Designing a minibinder for a Bacteroidetes sorting domain

Our target is a protein containing a secretion system C-terminal sorting domain, from Bacteroidetes bacterium ADurb.Bin141. The site is a face of beta strands and an adjoining loop, where hydrophobic side chains lie beside lysine and arginine.

Here is the target: MTVYPNPSTGKLNILFAKPIARGTIEIQSILGEKILKQNIYNRSEMVITPENISDGIYFVKVFDGNETLCRKLIIKH

And here is the starting binder, 70 residues long: SINYFELFDELGKLIKKHPELSRKAISKLADYAMYLMNGEDDGEEVELSPEEEKIVDEIMEKLKEIAKQQ

Predicted starting complex, target first:
Amino acid sequence: MTVYPNPSTGKLNILFAKPIARGTIEIQSILGEKILKQNIYNRSEMVITPENISDGIYFVKVFDGNETLCRKLIIKH
Amino acid sequence: SINYFELFDELGKLIKKHPELSRKAISKLADYAMYLMNGEDDGEEVELSPEEEKIVDEIMEKLKEIAKQQ
């Protein structure tokens, strides 16, 4: 899984290594605040622009139906 | 797996216990957590005060213990 740009000013491009038939994506602050959670249906990539996201360090978690992949995300406006 | 849920939850709690930690220290801890989960070493070398280094080392050890438990 690739998340770019990183750092990001808000817009996130998320590229999966393989197409995901059914899964979930979550973004969570390093302090535990849940930013968003979305379902993944038959996709190889997603574009997400979280509303009102503050500068900081976040984790992007993708569940592909079998395992969870995780990436560090830096938001800096 | 259970490890990544416990790892993120514990990291957040430990950071909250230490509001004196700089952003550099917190970023180092985040990089260490990603290392434990993914095996990738993307961390930058950062200079920390002796006080921050002690706290960071303690937190990293706790995270390492959680990662070992699966």
């Amino acid at each position: 899984m690739t998340v770019y740009p990183n750092p990001s000013t808000g817009k996130l491009n998320i590229l999966f290594a393989k197409p995901i038939a059914r899964g979930t994506i979550e973004i969570q602050s390093i302090l535990g605040e849940k930013i968003l959670k979305q379902n993944i249906y038959n996709r190889s990539e997603m574009v997400i622009t979280p509303e009102n996201i503050s500068d900081g360090i976040y984790f992007v978690k993708v569940f592909d139906g079998n395992e969870t992949l995780c990436r560090k995300l830096i938001i800096k406006h | 797996s259970i490890n990544y849920f416990e790892l993120f939850d514990e990291l957040g709690k430990l950071i909250k216990k230490h509001p004196e930690l700089s952003r550099k220290a917190i970023s180092k801890l985040a990089d260490y957590a990603m290392y434990l989960m993914n095996g990738e070493d993307d961390g930058e070398e950062v200079e920390l005060s002796p006080e921050e280094e002690k706290i960071v080392d303690e937190i990293m050890e706790k995270l390492k213990e959680i990662a070992k438990q699966q």

Every structure and outcome is computed, with no affinity measurements behind them. Each candidate makes one replacement in the best design so far, which we call the reference.

We begin with Asp31→Arg in the binder's second helix, where the aspartate forms a salt bridge with target Lys72. What happens to predicted binding is that it goes down. No reliable pose emerges, plausibly because an attractive charge pair becomes repulsive.

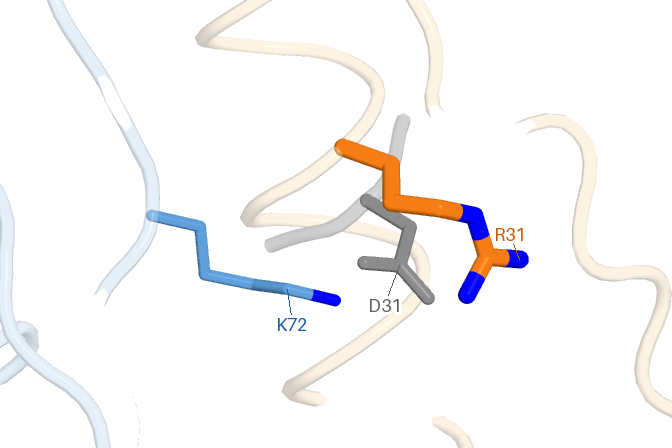
Asp31→Arg beside target Lys72, with the old side chain gray, the new one orange and the target blue. The close-ups each come from a single predicted structure, whose polar contacts are dashed; a bond that most other predictions lack is treated as absent in the text.

Asp31→Phe changes that same partner of target Lys72. Once it is in the sequence, affinity is expected to be lower. The pose is again uncertain. Phenylalanine is neutral, so losing the salt bridge may be enough to explain both results.

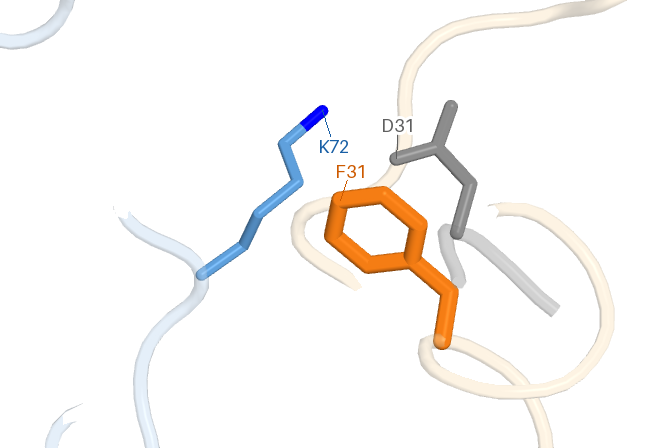
Asp31→Phe with target Lys72.

Further along this helix, Met34→Val replaces a side chain lying against target Phe59, Cys70, Arg71 and Lys72. It is predicted to improve binding greatly, and becomes the reference. Valine keeps Phe59 and Cys70, while binder Ala30 and Asp31 gain packing against target Lys72, and binder Met37 against target Thr68. The shorter side chain may let the helix settle closer.

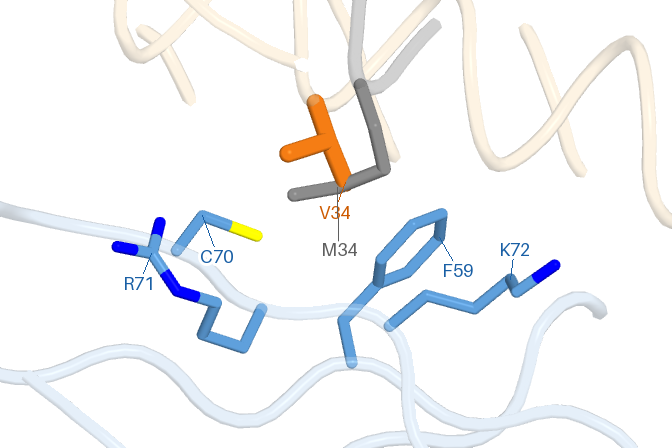
Met34→Val with target Phe59, Cys70, Arg71 and Lys72.

In the first helix, Gly12→Val alters a residue that grazes target Ile30 and Leu31. As a result, predicted affinity decreases. Valine meets target Leu31 and Gly32, but binder Leu11 and Ile15 lose contacts with that loop, suggesting the added bulk pushes it away.

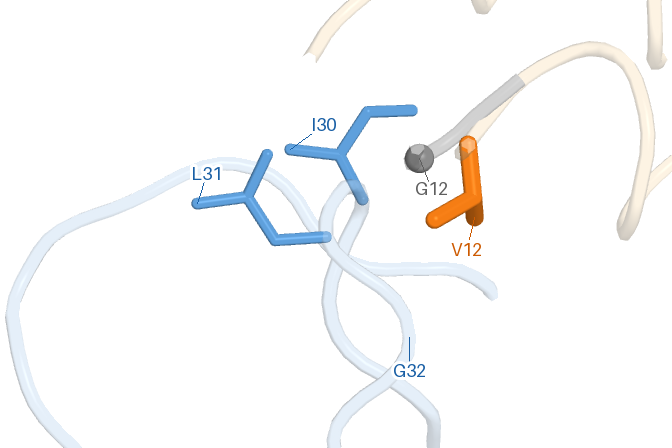
Gly12→Val with target Ile30, Leu31 and Gly32.

Phe5→Tyr, also in the first helix, concerns a ring with no lasting target contact. Benchmarked against the reference, it ranks about equally for predicted binding. Tyrosine only brushes target Lys34, apparently too little to matter, and we keep phenylalanine.

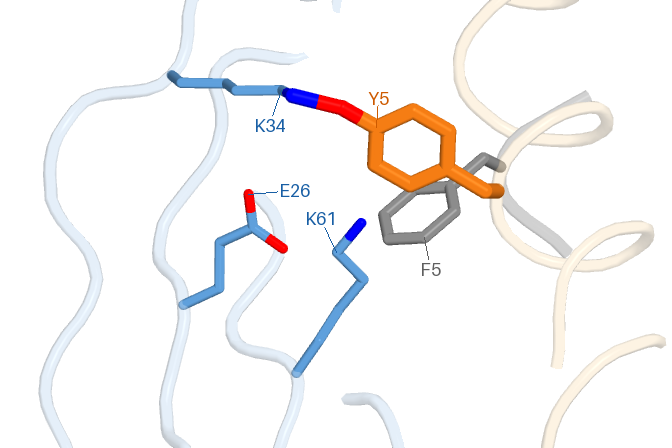
Phe5→Tyr with target Glu26, Lys34 and Lys61.

Back in the second helix, Arg23→Phe replaces a residue that scarcely reaches target Ile57. Relative to the reference, this candidate is predicted to bind better, and we carry it forward. The ring rests on target Ile57 and Ile74, a hydrophobic patch that plausibly suits it better than a charged group.

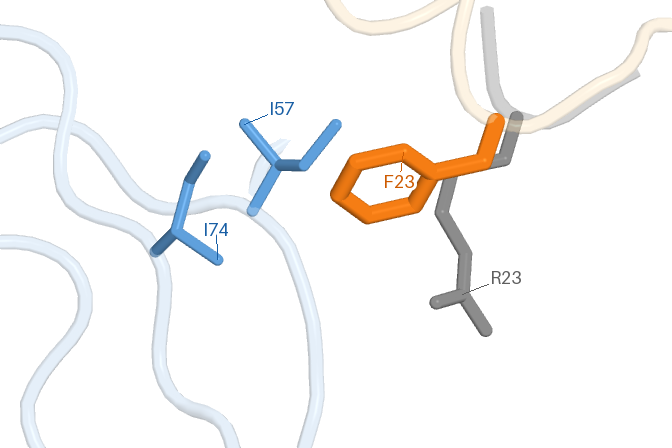
Arg23→Phe with target Ile57 and Ile74.

Asp42→Glu lies in the loop after that helix, where the aspartate has no consistent target partner. Predicted binding stays roughly put. The longer acid just skims target Arg71, and the reference stands.

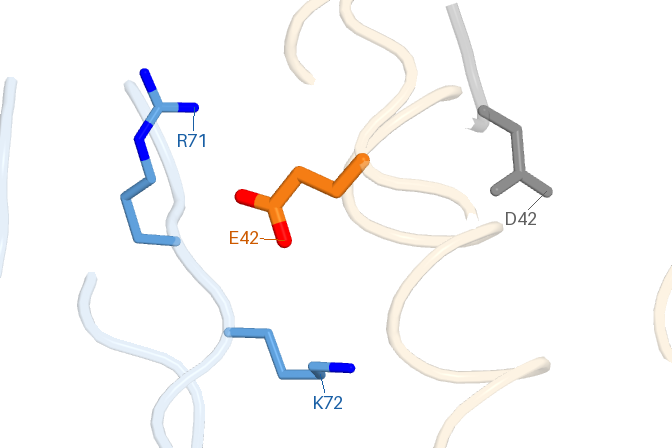
Asp42→Glu near target Arg71 and Lys72, with the old binder laid onto the new pose.

Ser27→Thr adds a methyl group to a second-helix residue that hydrogen-bonds to target Lys72. With it in place, expected affinity is lower. Threonine packs against the lysine without that bond, and although binder Tyr4 gains target Lys61, binder Ala33 loses target Phe59. A hydroxyl alone seems insufficient if it cannot be positioned well.

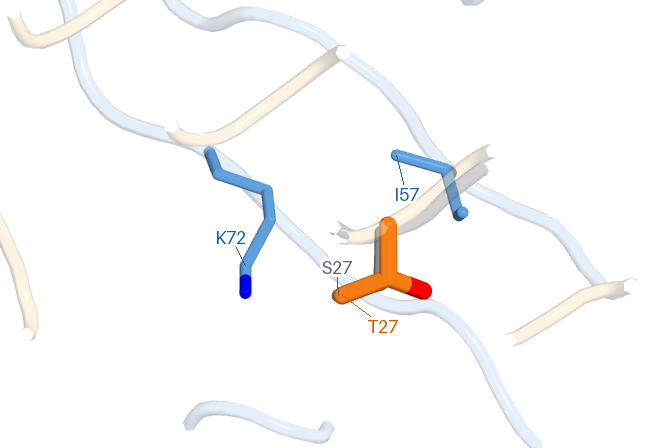
Ser27→Thr with target Ile57 and Lys72.

Glu40→Ile replaces a binder loop residue salt-bridged to target Arg71. It makes little difference to predicted binding, and we leave it out. Isoleucine leans on the arginine, binder Asp42 takes over the salt bridge, and binder Asn38 gains target Leu69, which may together offset the loss.

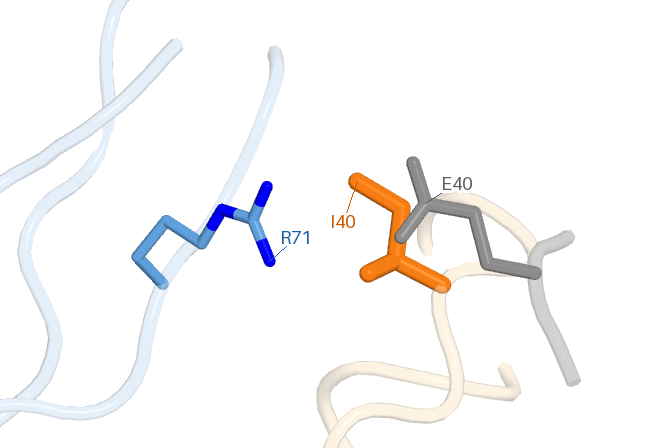
Glu40→Ile with target Arg71.

Ile26→Leu reshapes a second-helix side chain packed against target Ile30 and Ile57. As a result, computed affinity increases, giving us a new reference. Yet leucine touches both only lightly, and binder Leu11 loses target Ile30 while binder Tyr4 gains target Lys61. These contacts do not readily explain the improvement.

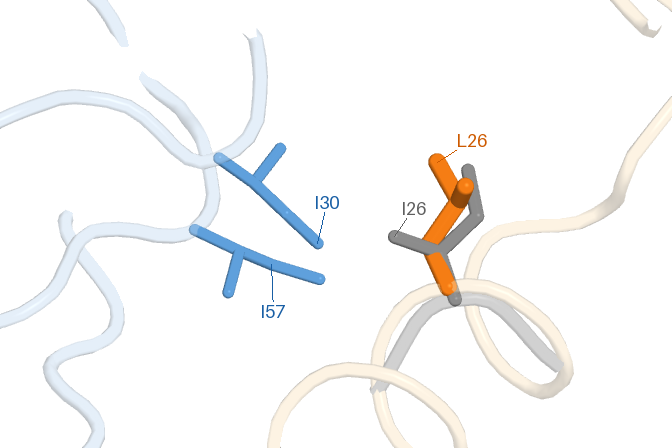
Ile26→Leu with target Ile30 and Ile57.

Glu6→Lys reverses a first-helix charge that has no regular contact with the target. Against the reference, it ranks about level for predicted binding. Lysine finds no partner either, which probably explains the indifference, and glutamate stays.

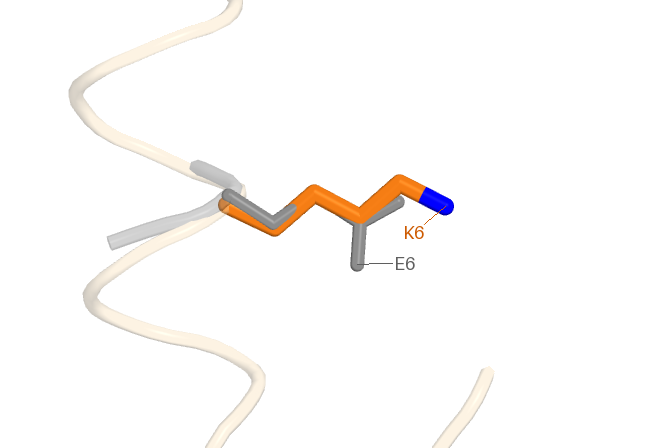
Glu6→Lys, with no target residue close enough to draw.

Late in the second helix, Met37→Val shortens a residue resting on target Cys70. This candidate is expected to bind better than the reference, and takes its place. Valine covers target Thr68 as well as Cys70, though binder Tyr4 lets go of target Lys61. A compact hydrophobic group seems to fit these strands well.

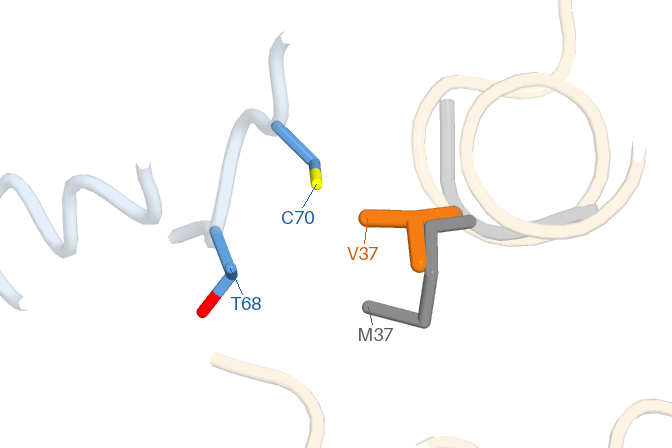
Met37→Val with target Thr68 and Cys70.

Phe23→Arg restores the original binder residue where the ring now sits on target Ile57 and Ile74. Predicted binding stays about where it is. Arginine hardly touches Ile57, while binder Phe8 picks up target Gln28. We retain phenylalanine, but its earlier advantage may depend on the surrounding sequence.

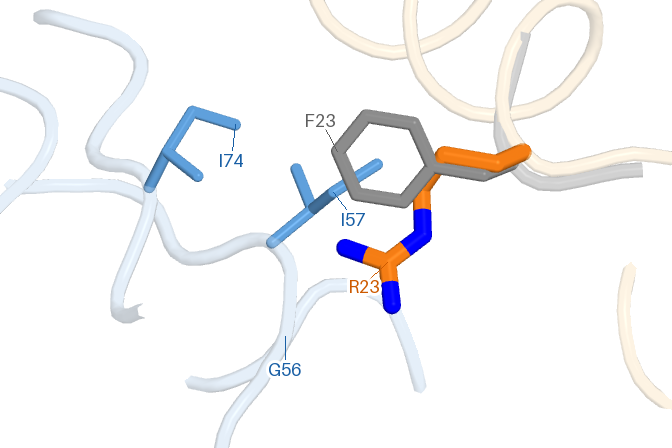
Phe23→Arg with target Gly56, Ile57 and Ile74.

Ser27→Phe returns to the binder serine that hydrogen-bonds to target Lys72. Once the ring is in, affinity is expected to be lower. It contacts target Lys72 and Ile74, while binder Phe23 loses Ile74. As with threonine, packing apparently fails to make up for the hydrogen bond.

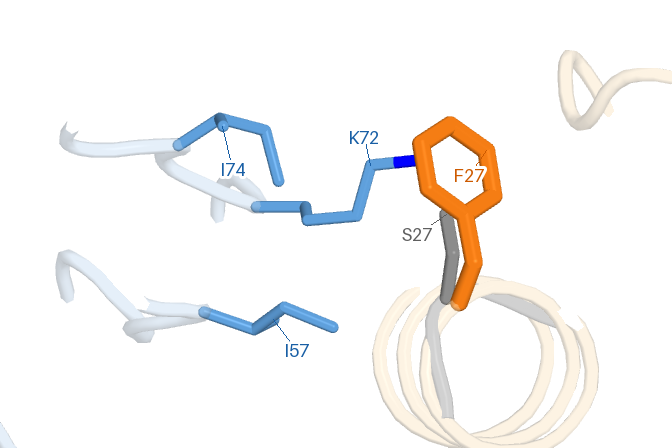
Ser27→Phe with target Ile57, Lys72 and Ile74.

Ala30→Tyr enlarges a second-helix residue tucked against target Phe59 and Lys72. It is predicted to impair binding severely. No dependable pose is found, and the likely reason is that a space fitting a methyl group cannot hold an aromatic ring.

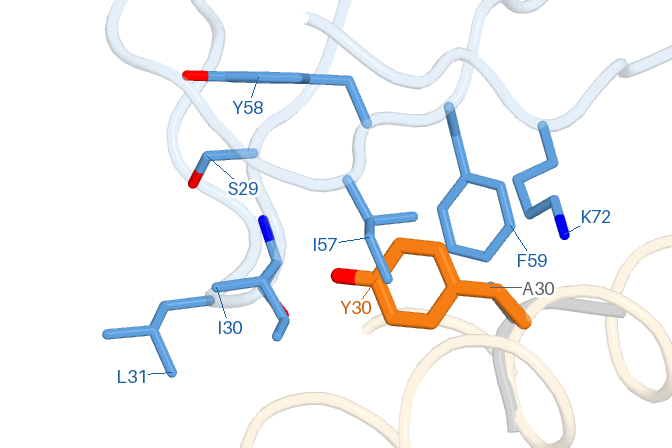
Ala30→Tyr with surrounding target residues, including Ile57, Phe59 and Lys72.

Val37→His changes the binder side chain covering target Thr68 and Cys70. As a result, modelled affinity decreases. Histidine keeps Thr68 but trades Cys70 for Leu69. Binder Ala33 also loses target Phe59, and binder Val34 loses target Arg71 and Lys72, which it touches in the current reference. The larger, polar ring may unseat the helix.

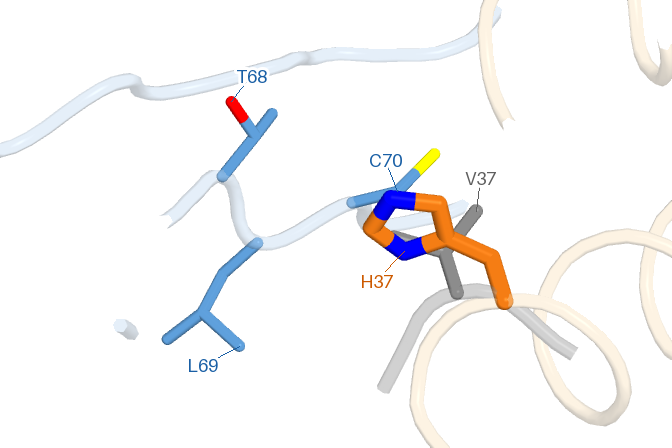
Val37→His with target Thr68, Leu69 and Cys70.

In the first helix, Phe8→Asp replaces a ring packed against target Phe59, Lys61 and Cys70. Benchmarked against the reference, it ranks far lower for predicted binding. Aspartate still touches Phe59 and even forms a salt bridge with Lys61, but Cys70 is lost, and binder Val37 leaves target Thr68. The charge pair seems a poor substitute for broad hydrophobic cover.

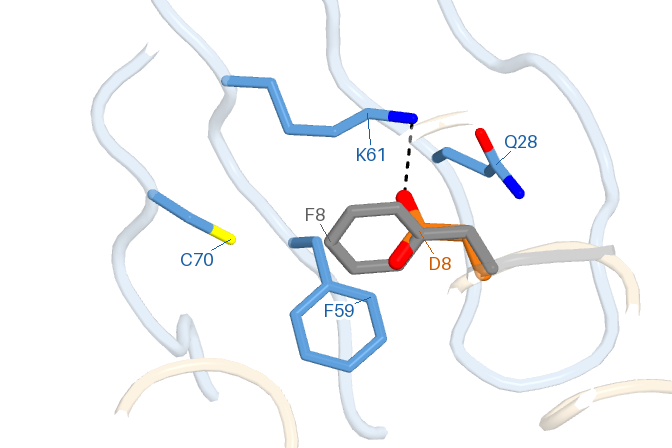
Phe8→Asp with target Gln28, Phe59, Lys61 and Cys70.

Asn38→Tyr alters a second-helix residue hydrogen-bonded to the backbone of target Cys70. Relative to the reference, it is expected to bind much worse. Tyrosine lies against target Leu69 and Arg71 without that bond, and binder Tyr4 loses its contact with target Thr68. The asparagine amide may anchor this end of the helix.

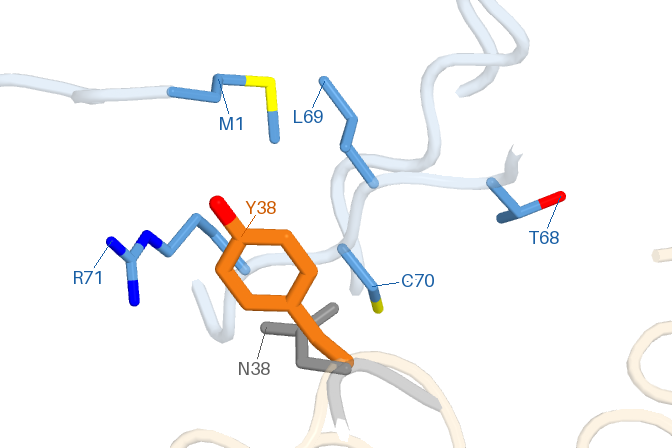
Asn38→Tyr with target residues including Thr68, Leu69, Cys70 and Arg71.

Phe8→Val revisits the binder ring on target Phe59, Lys61 and Cys70. What happens to predicted binding is that it goes down. Valine reaches target Gln28 and Phe59 but misses Lys61 and Cys70, and binder Val37 again loses target Thr68. The drop is milder than with aspartate, suggesting that hydrophobicity helps but size matters too.

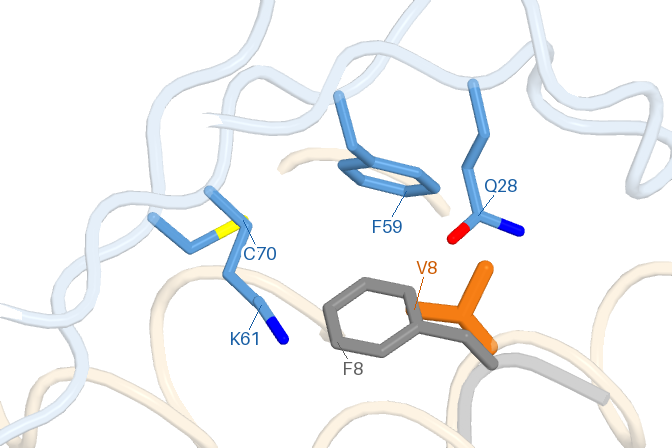
Phe8→Val with target Gln28, Phe59, Lys61 and Cys70.

The best design overall therefore carries Arg23→Phe, Ile26→Leu, Met34→Val and Met37→Val. It is predicted to bind far better than the start, with a confidently modelled interface.

Its sequence is: SINYFELFDELGKLIKKHPELSFKALSKLADYAVYLVNGEDDGEEVELSPEEEKIVDEIMEKLKEIAKQQ

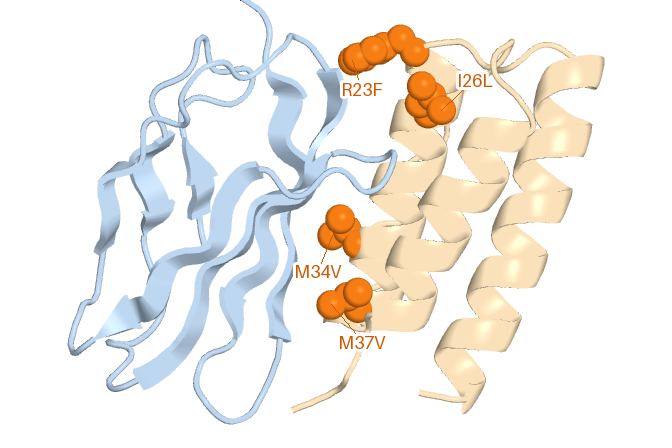
The whole final complex, with the target pale blue, the binder pale orange and the side chains that differ from the start as orange spheres.

So what does this target want? The predictions favor hydrophobic cover over target Phe59 and Cys70, with a large ring at binder position 8, compact valines at 34 and 37, and a small alanine at 30. They favor keeping the polar anchors: binder Ser27 and Asp31 for target Lys72, and binder Asn38 for the backbone of target Cys70.

Beside the target's Ile30 and Leu31 loop, they favor leaving binder Gly12 small, with binder Ile15 supplying packing. Leucine is preferred at binder position 26 for unclear reasons, and phenylalanine at 23 less certainly, while positions 5, 6, 40 and 42 tolerate the replacements tried. The things to avoid, by these predictions, are added bulk at binder positions 12 and 30, a polar ring at 37, a smaller or charged residue at 8, and trading the polar anchors for packing or a like charge.